Target, a PAS domain-containing protein from Actinomycetes: MGVKDSYAVVVADTDGLIRSWDSGAERLLGHQAGAVVGQRLDVIVPDEYKEAHWTAFHALMATPATSTDTALDRGAVRLPVHCQDGSVRPLAVRLILLRDPWGSPAGAVALFSAAEAPAGADALPEL

Starting binder, a 77-residue minibinder: DIERIIRRLVRKFGIPSEVFERMMVKVFSLIEEGSDESEEEQEESIRNLAEILMIVYRDSIERREEEERRREREREQ

The predicted pose of the binder on its target:
């Protein structure tokens, strides 16, 4: 019985392919790592949000290497997440742009939890 | 400990990117926050951190290698 919720951790590359899916993600989202690693992120995006998600994801991956803005950690926002059982759950999602040492986008980390968070009305990932 | 590893990797590439270092330290601290109470969660945090490092540096290395191959193809034309 943890005092604080574990994050479900998902790591994706610049193409939006899932590279890491931990046991927290298996418990919270229901998808098994063996089923989703190597697949695109849209496995967790509700159908009506998939186009907006990819538009936002590609905009995130276009972040200039010269940007000094670290606002990529803007806290968690509540987003609709498509779980393995077919349900769409509002979950707290914290999104962090990964940058290589030269500042170029290298992928993203998404941290999910069932914790309280402000609603993110248009919700995937404004930076 | 993990922060020191990150700083060594940043220095190994010879690029003093404060933005990159702060990003990596923040990501790792958030992941470690979620793992404070059990060895199983700590092991998963380490695996997540390792995968993040692999992605960050593998793509950078591949980018450099592709650029070198492109320059060689241009010379051979």

The binder's second and third helices lie across the target's strands, over V9, V11, I96, L98, V109 and L111. Charged target residues, including R19, D22, D73 and R94, border this hydrophobic patch, and a loop carrying D100, P101 and W102 flanks it. All structures and changes in binding here come from computation, not measurement. Mutations always refer to the binder, and each variant is compared with the parent sequence, the best design so far.

If we swap in E51R, is the binder predicted to hold the target any differently? Not really. In helix 3, E51 rests against the target's S20, while arginine finds no steady partner. That contact seems dispensable, and the parent sequence stays.

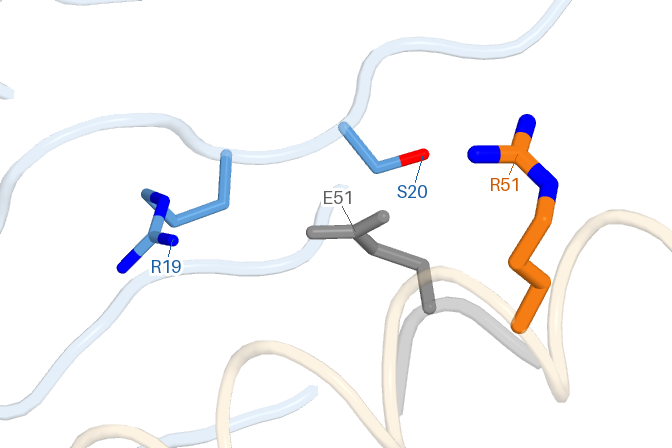
E51R near the target's R19 and S20, with the old side chain gray, the new one orange and target residues blue. In every panel, a dashed line is a polar contact in that particular model; the text goes by what most predictions agree on, which may be fewer bonds.

What is the predicted net effect of I15F/G34S/I55M/R64E? A loss. In the parent sequence, I15 touches the target's P101, G34 grazes its S6 and Y7, I55 meets its V11 and R19, and R64 lies on its W102. The variant cannot be placed reliably, so no single mutation can be blamed.

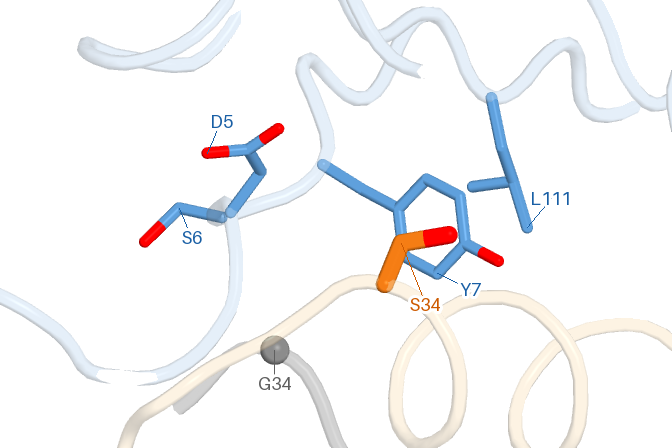
G34S laid onto the earlier pose, by the target's D5, S6, Y7 and L111.

Is E37K/E51R/Y57H a predicted gain or loss? Seemingly neither. Neither K37 nor R51 engages the target steadily, while H57 keeps the tyrosine's contact with the target's P101 and adds D100. The binder shifts and sheds a few other contacts, and the parent sequence stays.

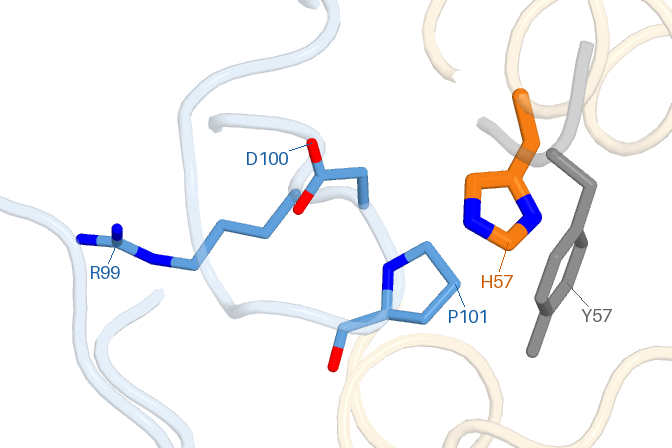
Y57H beside the target's R99, D100 and P101.

Does V56H/S60R/R63K/R64I improve predicted binding? No, it is a regression, with no dependable pose. Along helix 3, V56 had contacted the target's L98 and D100, S60 had hydrogen-bonded to D100, and R64 had touched W102; position 63 had no steady partner. Larger side chains at 56 and 60 may crowd the interface, though neither is tested alone.

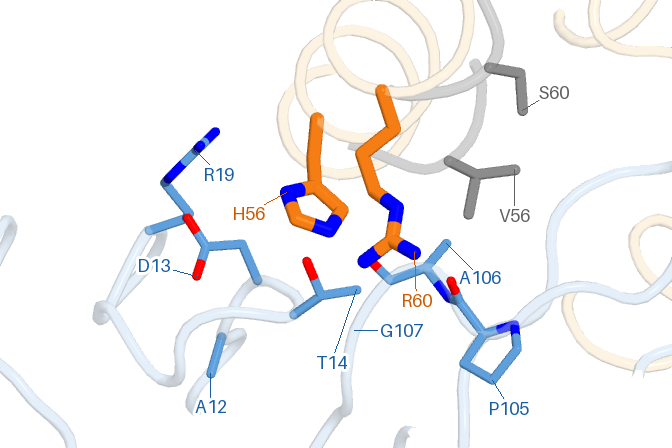
V56H and S60R laid onto the earlier pose, near the target's D13, R19 and A106.

What does V27H/E33G/E44D/V56I mean for predicted binding? It is reduced, and the complex becomes uncertain. The mutations alter V27 against the target's I96, E33 at the fringe near its K4, E44's hydrogen bonds to its S23, and V56 against its L98. A polar histidine might suit the hydrophobic patch poorly, but the effects cannot be separated.

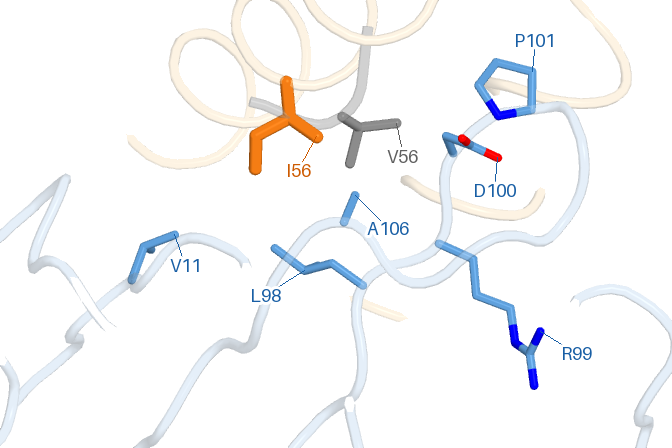
V56I near the target's V11, L98 and D100.

With F13W/S17V/F20V/E41T, is the binder expected to hold on differently? Yes, it loses hold, and no trustworthy pose emerges. Positions 13 and 41 had no steady contacts, and S17 only brushed the target's P101. F20 lay across target residues R99 to P101, so losing its ring is one possible cause.

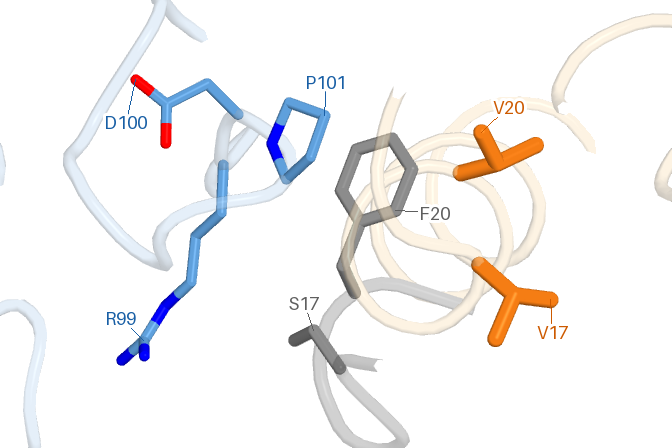
F20V and S17V laid onto the earlier pose, by the target's R99, D100 and P101.

What is the net effect of S17F on modelled binding? A loss, with no convincing placement. This loop serine sits just within reach of the target's P101. The spot may lack room for phenylalanine, or the loop may need serine to keep its shape.

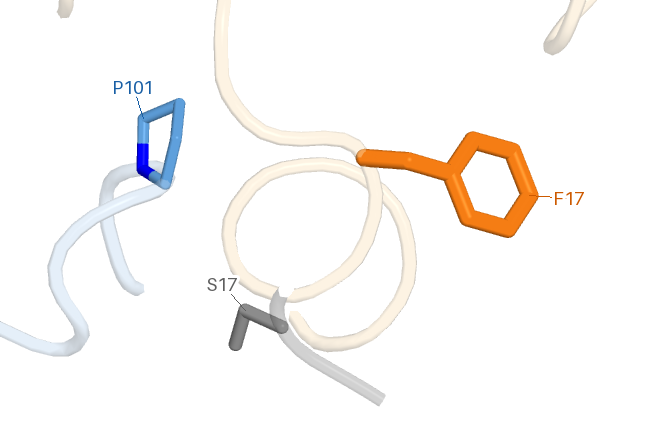
S17F laid onto the earlier pose, next to the target's P101.

Would V56L count as a predicted gain or loss? Seemingly a gain. Valine in helix 3 meets the target's L98 and D100, whereas leucine reaches D13 and R19. The binder shifts, bringing its L53 onto the target's V11 and drawing its I15 away from P101. Leucine's longer reach and greater preference for helices may both help. This becomes the parent sequence.

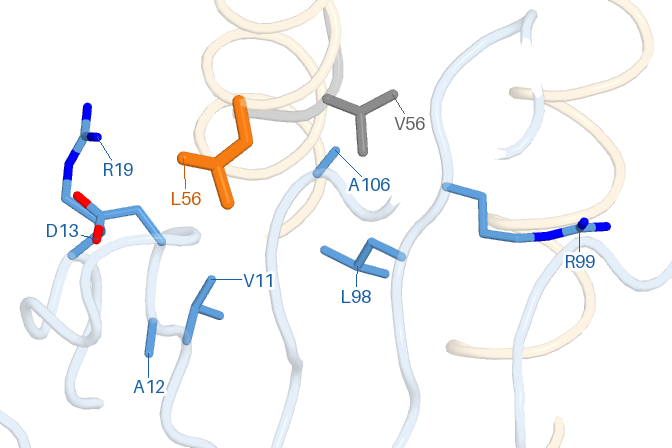
V56L among the target's V11, D13, R19 and L98.

Does V27T improve computed binding? No, it sets it back. In helix 2, threonine still touches the target's I96, though the binder's K26 slips off the target's A71. Threonine resembles valine in shape but trades a methyl for a hydroxyl, which is probably costly against a hydrophobic surface.

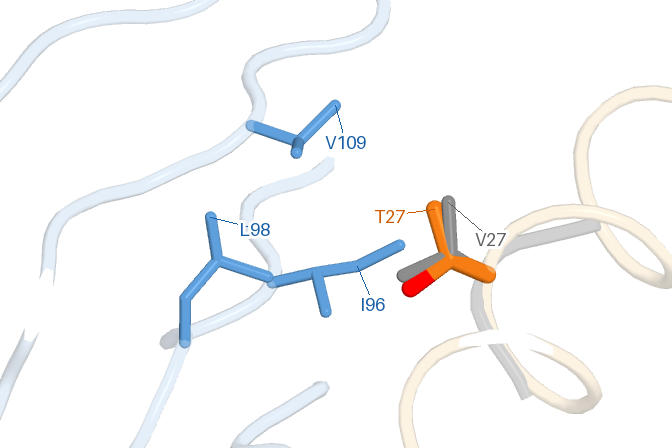
V27T facing the target's I96, L98 and V109.

What is the predicted consequence of L56F? Reduced binding, with no reliable pose. Leucine had fitted against the target's D13 and R19, and a rigid aromatic ring may be too bulky there. L56 stays.

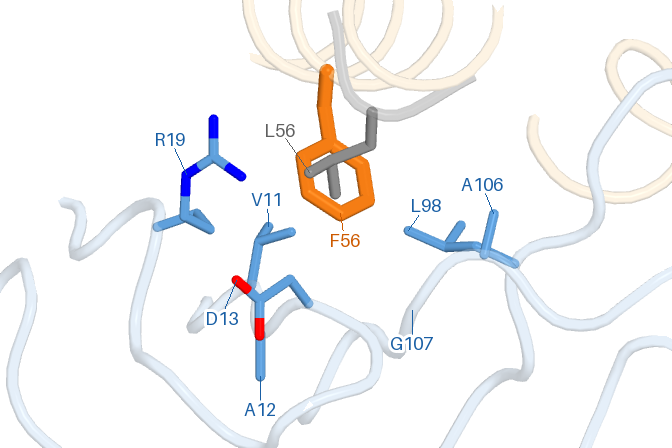
L56F near the target's V11, D13, R19 and L98.

If we introduce R22K/L30V/R64Q, does the modelled hold change? Not appreciably. K22 skims the target's T70 as arginine did, and Q64 still lies on its W102. In helix 2, L30 contacts the target's D73 and I96, while valine contacts R94, I96 and L111, preserving hydrophobic cover. The parent sequence is kept.

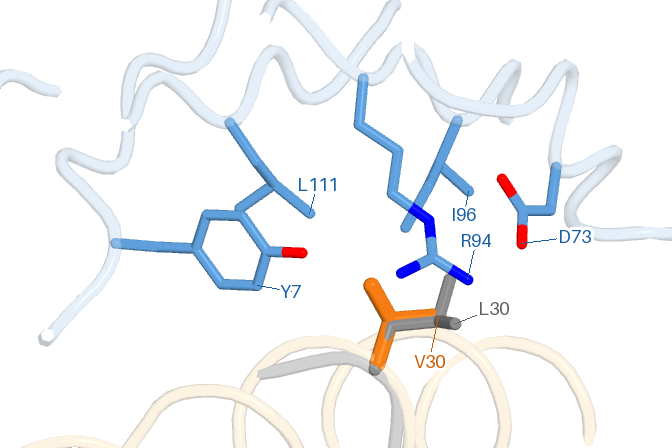
L30V beside the target's R94, I96 and L111.

What net effect is computed for E37Y? A gain. The glutamate, in the loop between helices 2 and 3, has no steady partner. Tyrosine nestles against the target's Y7, D22 and G24 and hydrogen-bonds to D22. The pose shifts, adding a backbone hydrogen bond from the binder's G34 to the target's D5, though its L30 leaves I96. A ring with a hydroxyl plausibly suits this partly aromatic, partly acidic edge. Y37 joins the parent sequence.

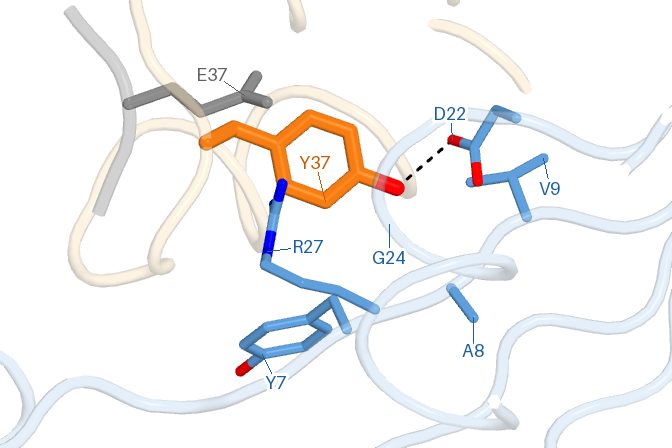
E37Y by the target's Y7, D22 and G24, with the old binder laid onto the new pose.

Is R64H expected to be a gain or a loss? Seemingly a wash. Histidine keeps this helix 3 position on the target's W102 but gives up arginine's salt bridge to D100. The binder shifts and trades other contacts, which may compensate. The parent sequence is unchanged.

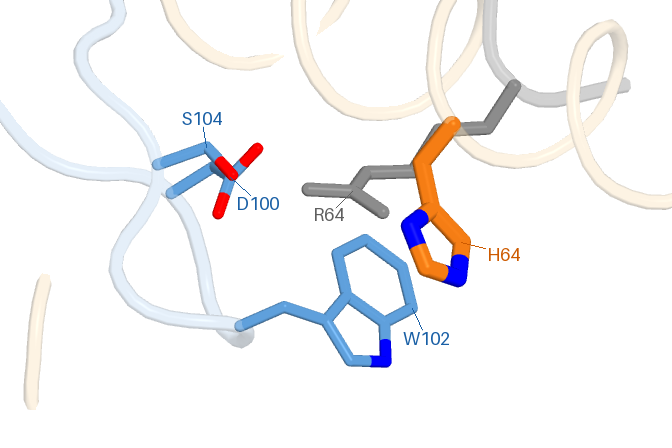
R64H near the target's D100, W102 and S104.

Does V19S/M23S/I52M/R64H represent a predicted improvement? Yes. On the binder, position 19 goes from no steady contact to brushing the target's R99, and position 23 trades packing on I96 for a hydrogen bond to the backbone of L97. M52 keeps only the target's R19 from isoleucine's contacts with V11, R19 and S20, and H64 stays on W102. The shifted pose also brings the binder's V27 onto the target's V109. R64H alone made little difference, suggesting that the other mutations contribute, and all four carry forward.

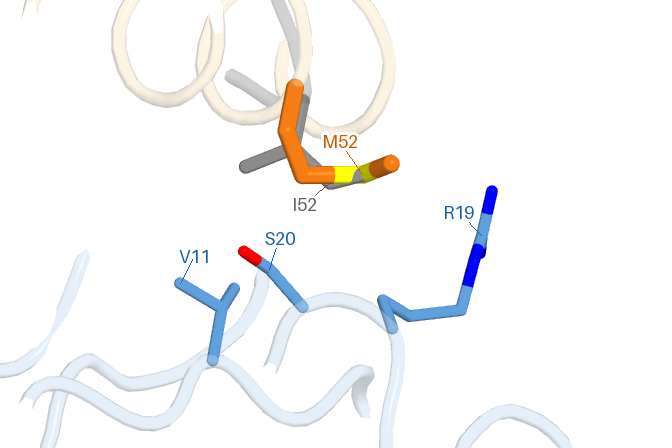
I52M beside the target's V11, R19 and S20.

What does S45K do to computed binding? It leaves it essentially unaltered. The helix 3 serine has no steady contact, and lysine forms a salt bridge with the target's D22. Such a pair may barely repay the cost of shedding water, and S45 stays.

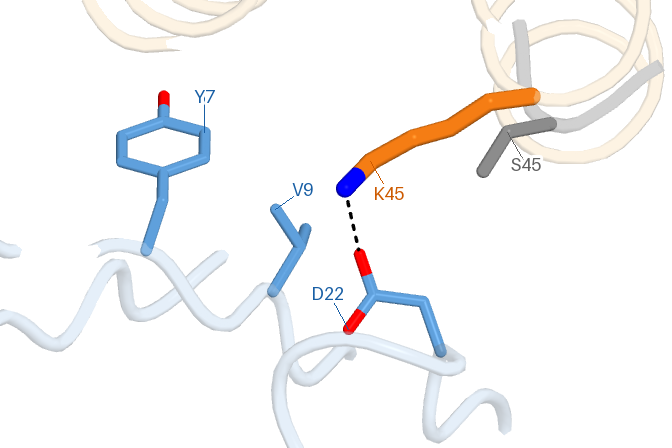
S45K near the target's Y7, V9 and D22.

With L49V/S60A/R75F, is the binder predicted to hold on differently? Yes, it holds on far better. In helix 3, position 49 moves from the target's V9 to V11. A60 gives up serine's hydrogen bond to the target's D100 but stays against A106, and position 75 has no steady contact before or after. Meanwhile, the binder's S23 exchanges its hydrogen bond for packing on the target's L98, and its L30 regains I96 and makes a backbone hydrogen bond to Y7. Smaller side chains may let the helices seat more closely, but no mutation is isolated. All three enter the parent sequence.

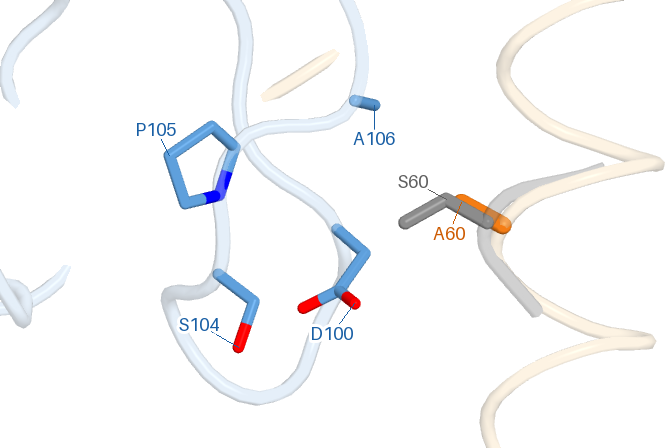
S60A by the target's D100, P105 and A106.

What is the predicted net effect of L53I? A large loss. Leucine in helix 3 spans the target's L98 and V109, while isoleucine reaches only L98. The binder's S23 also leaves L98, and its K26 loses a salt bridge to the target's D73. Branching closer to the backbone probably disturbs the seating of both helices, so L53 stays.

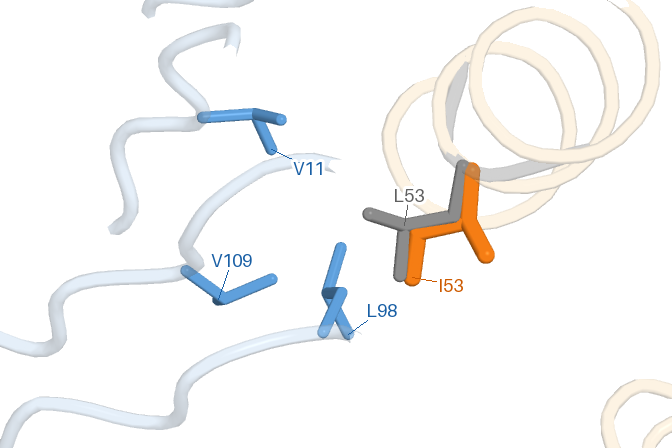
L53I facing the target's V11, L98 and V109.

Is D59V a gain or a loss in the model? Seemingly neither. The helix 3 aspartate only grazes the target's R19, and valine has no steady partner. The binder's R63 gains a hydrogen bond to the target's T14 and a salt bridge to its D15, without evident benefit. The parent sequence stands.

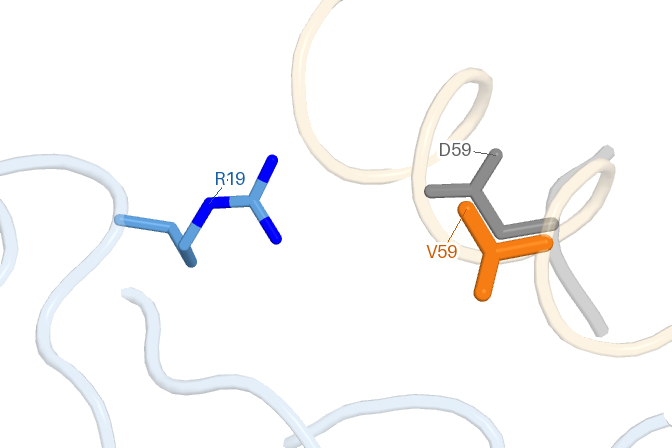
D59V near the target's R19.

The best design overall carries V19S/M23S/E37Y/L49V/I52M/V56L/S60A/R64H/R75F, with a confidently modelled interface and far better predicted binding than the start: DIERIIRRLVRKFGIPSESFERSMVKVFSLIEEGSDYSEEEQEESIRNVAEMLMILYRDAIERHEEEERRREREFEQ

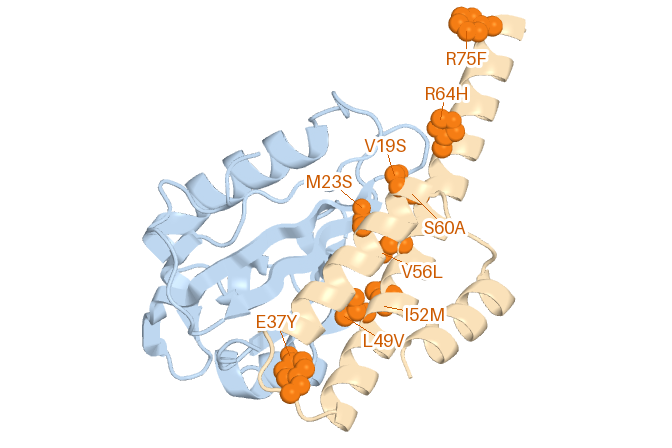
The final complex, with the target pale blue, the binder pale orange and side chains that differ from the start as orange spheres.

For this target, the predictions favor closely fitted aliphatic side chains over the strands: the binder's V27 on the target's I96 and V109, leucine or valine at 30 near I96 and L111, and above all leucine at 53 across L98 and V109. They also favor leucine at 56, against the target's D13 and R19, and tyrosine at 37, combining packing on the target's Y7 with a hydrogen bond to D22. The binder's S23, V49, M52 and small A60 belong to the preferred interface too, although each arrived with other mutations. Position 64 accepts several side chains against the target's W102, and added salt bridges at the edges bring no clear predicted gain. The predictions argue against a hydroxyl at 27, isoleucine at 53, and a bulky phenylalanine at 17 or 56.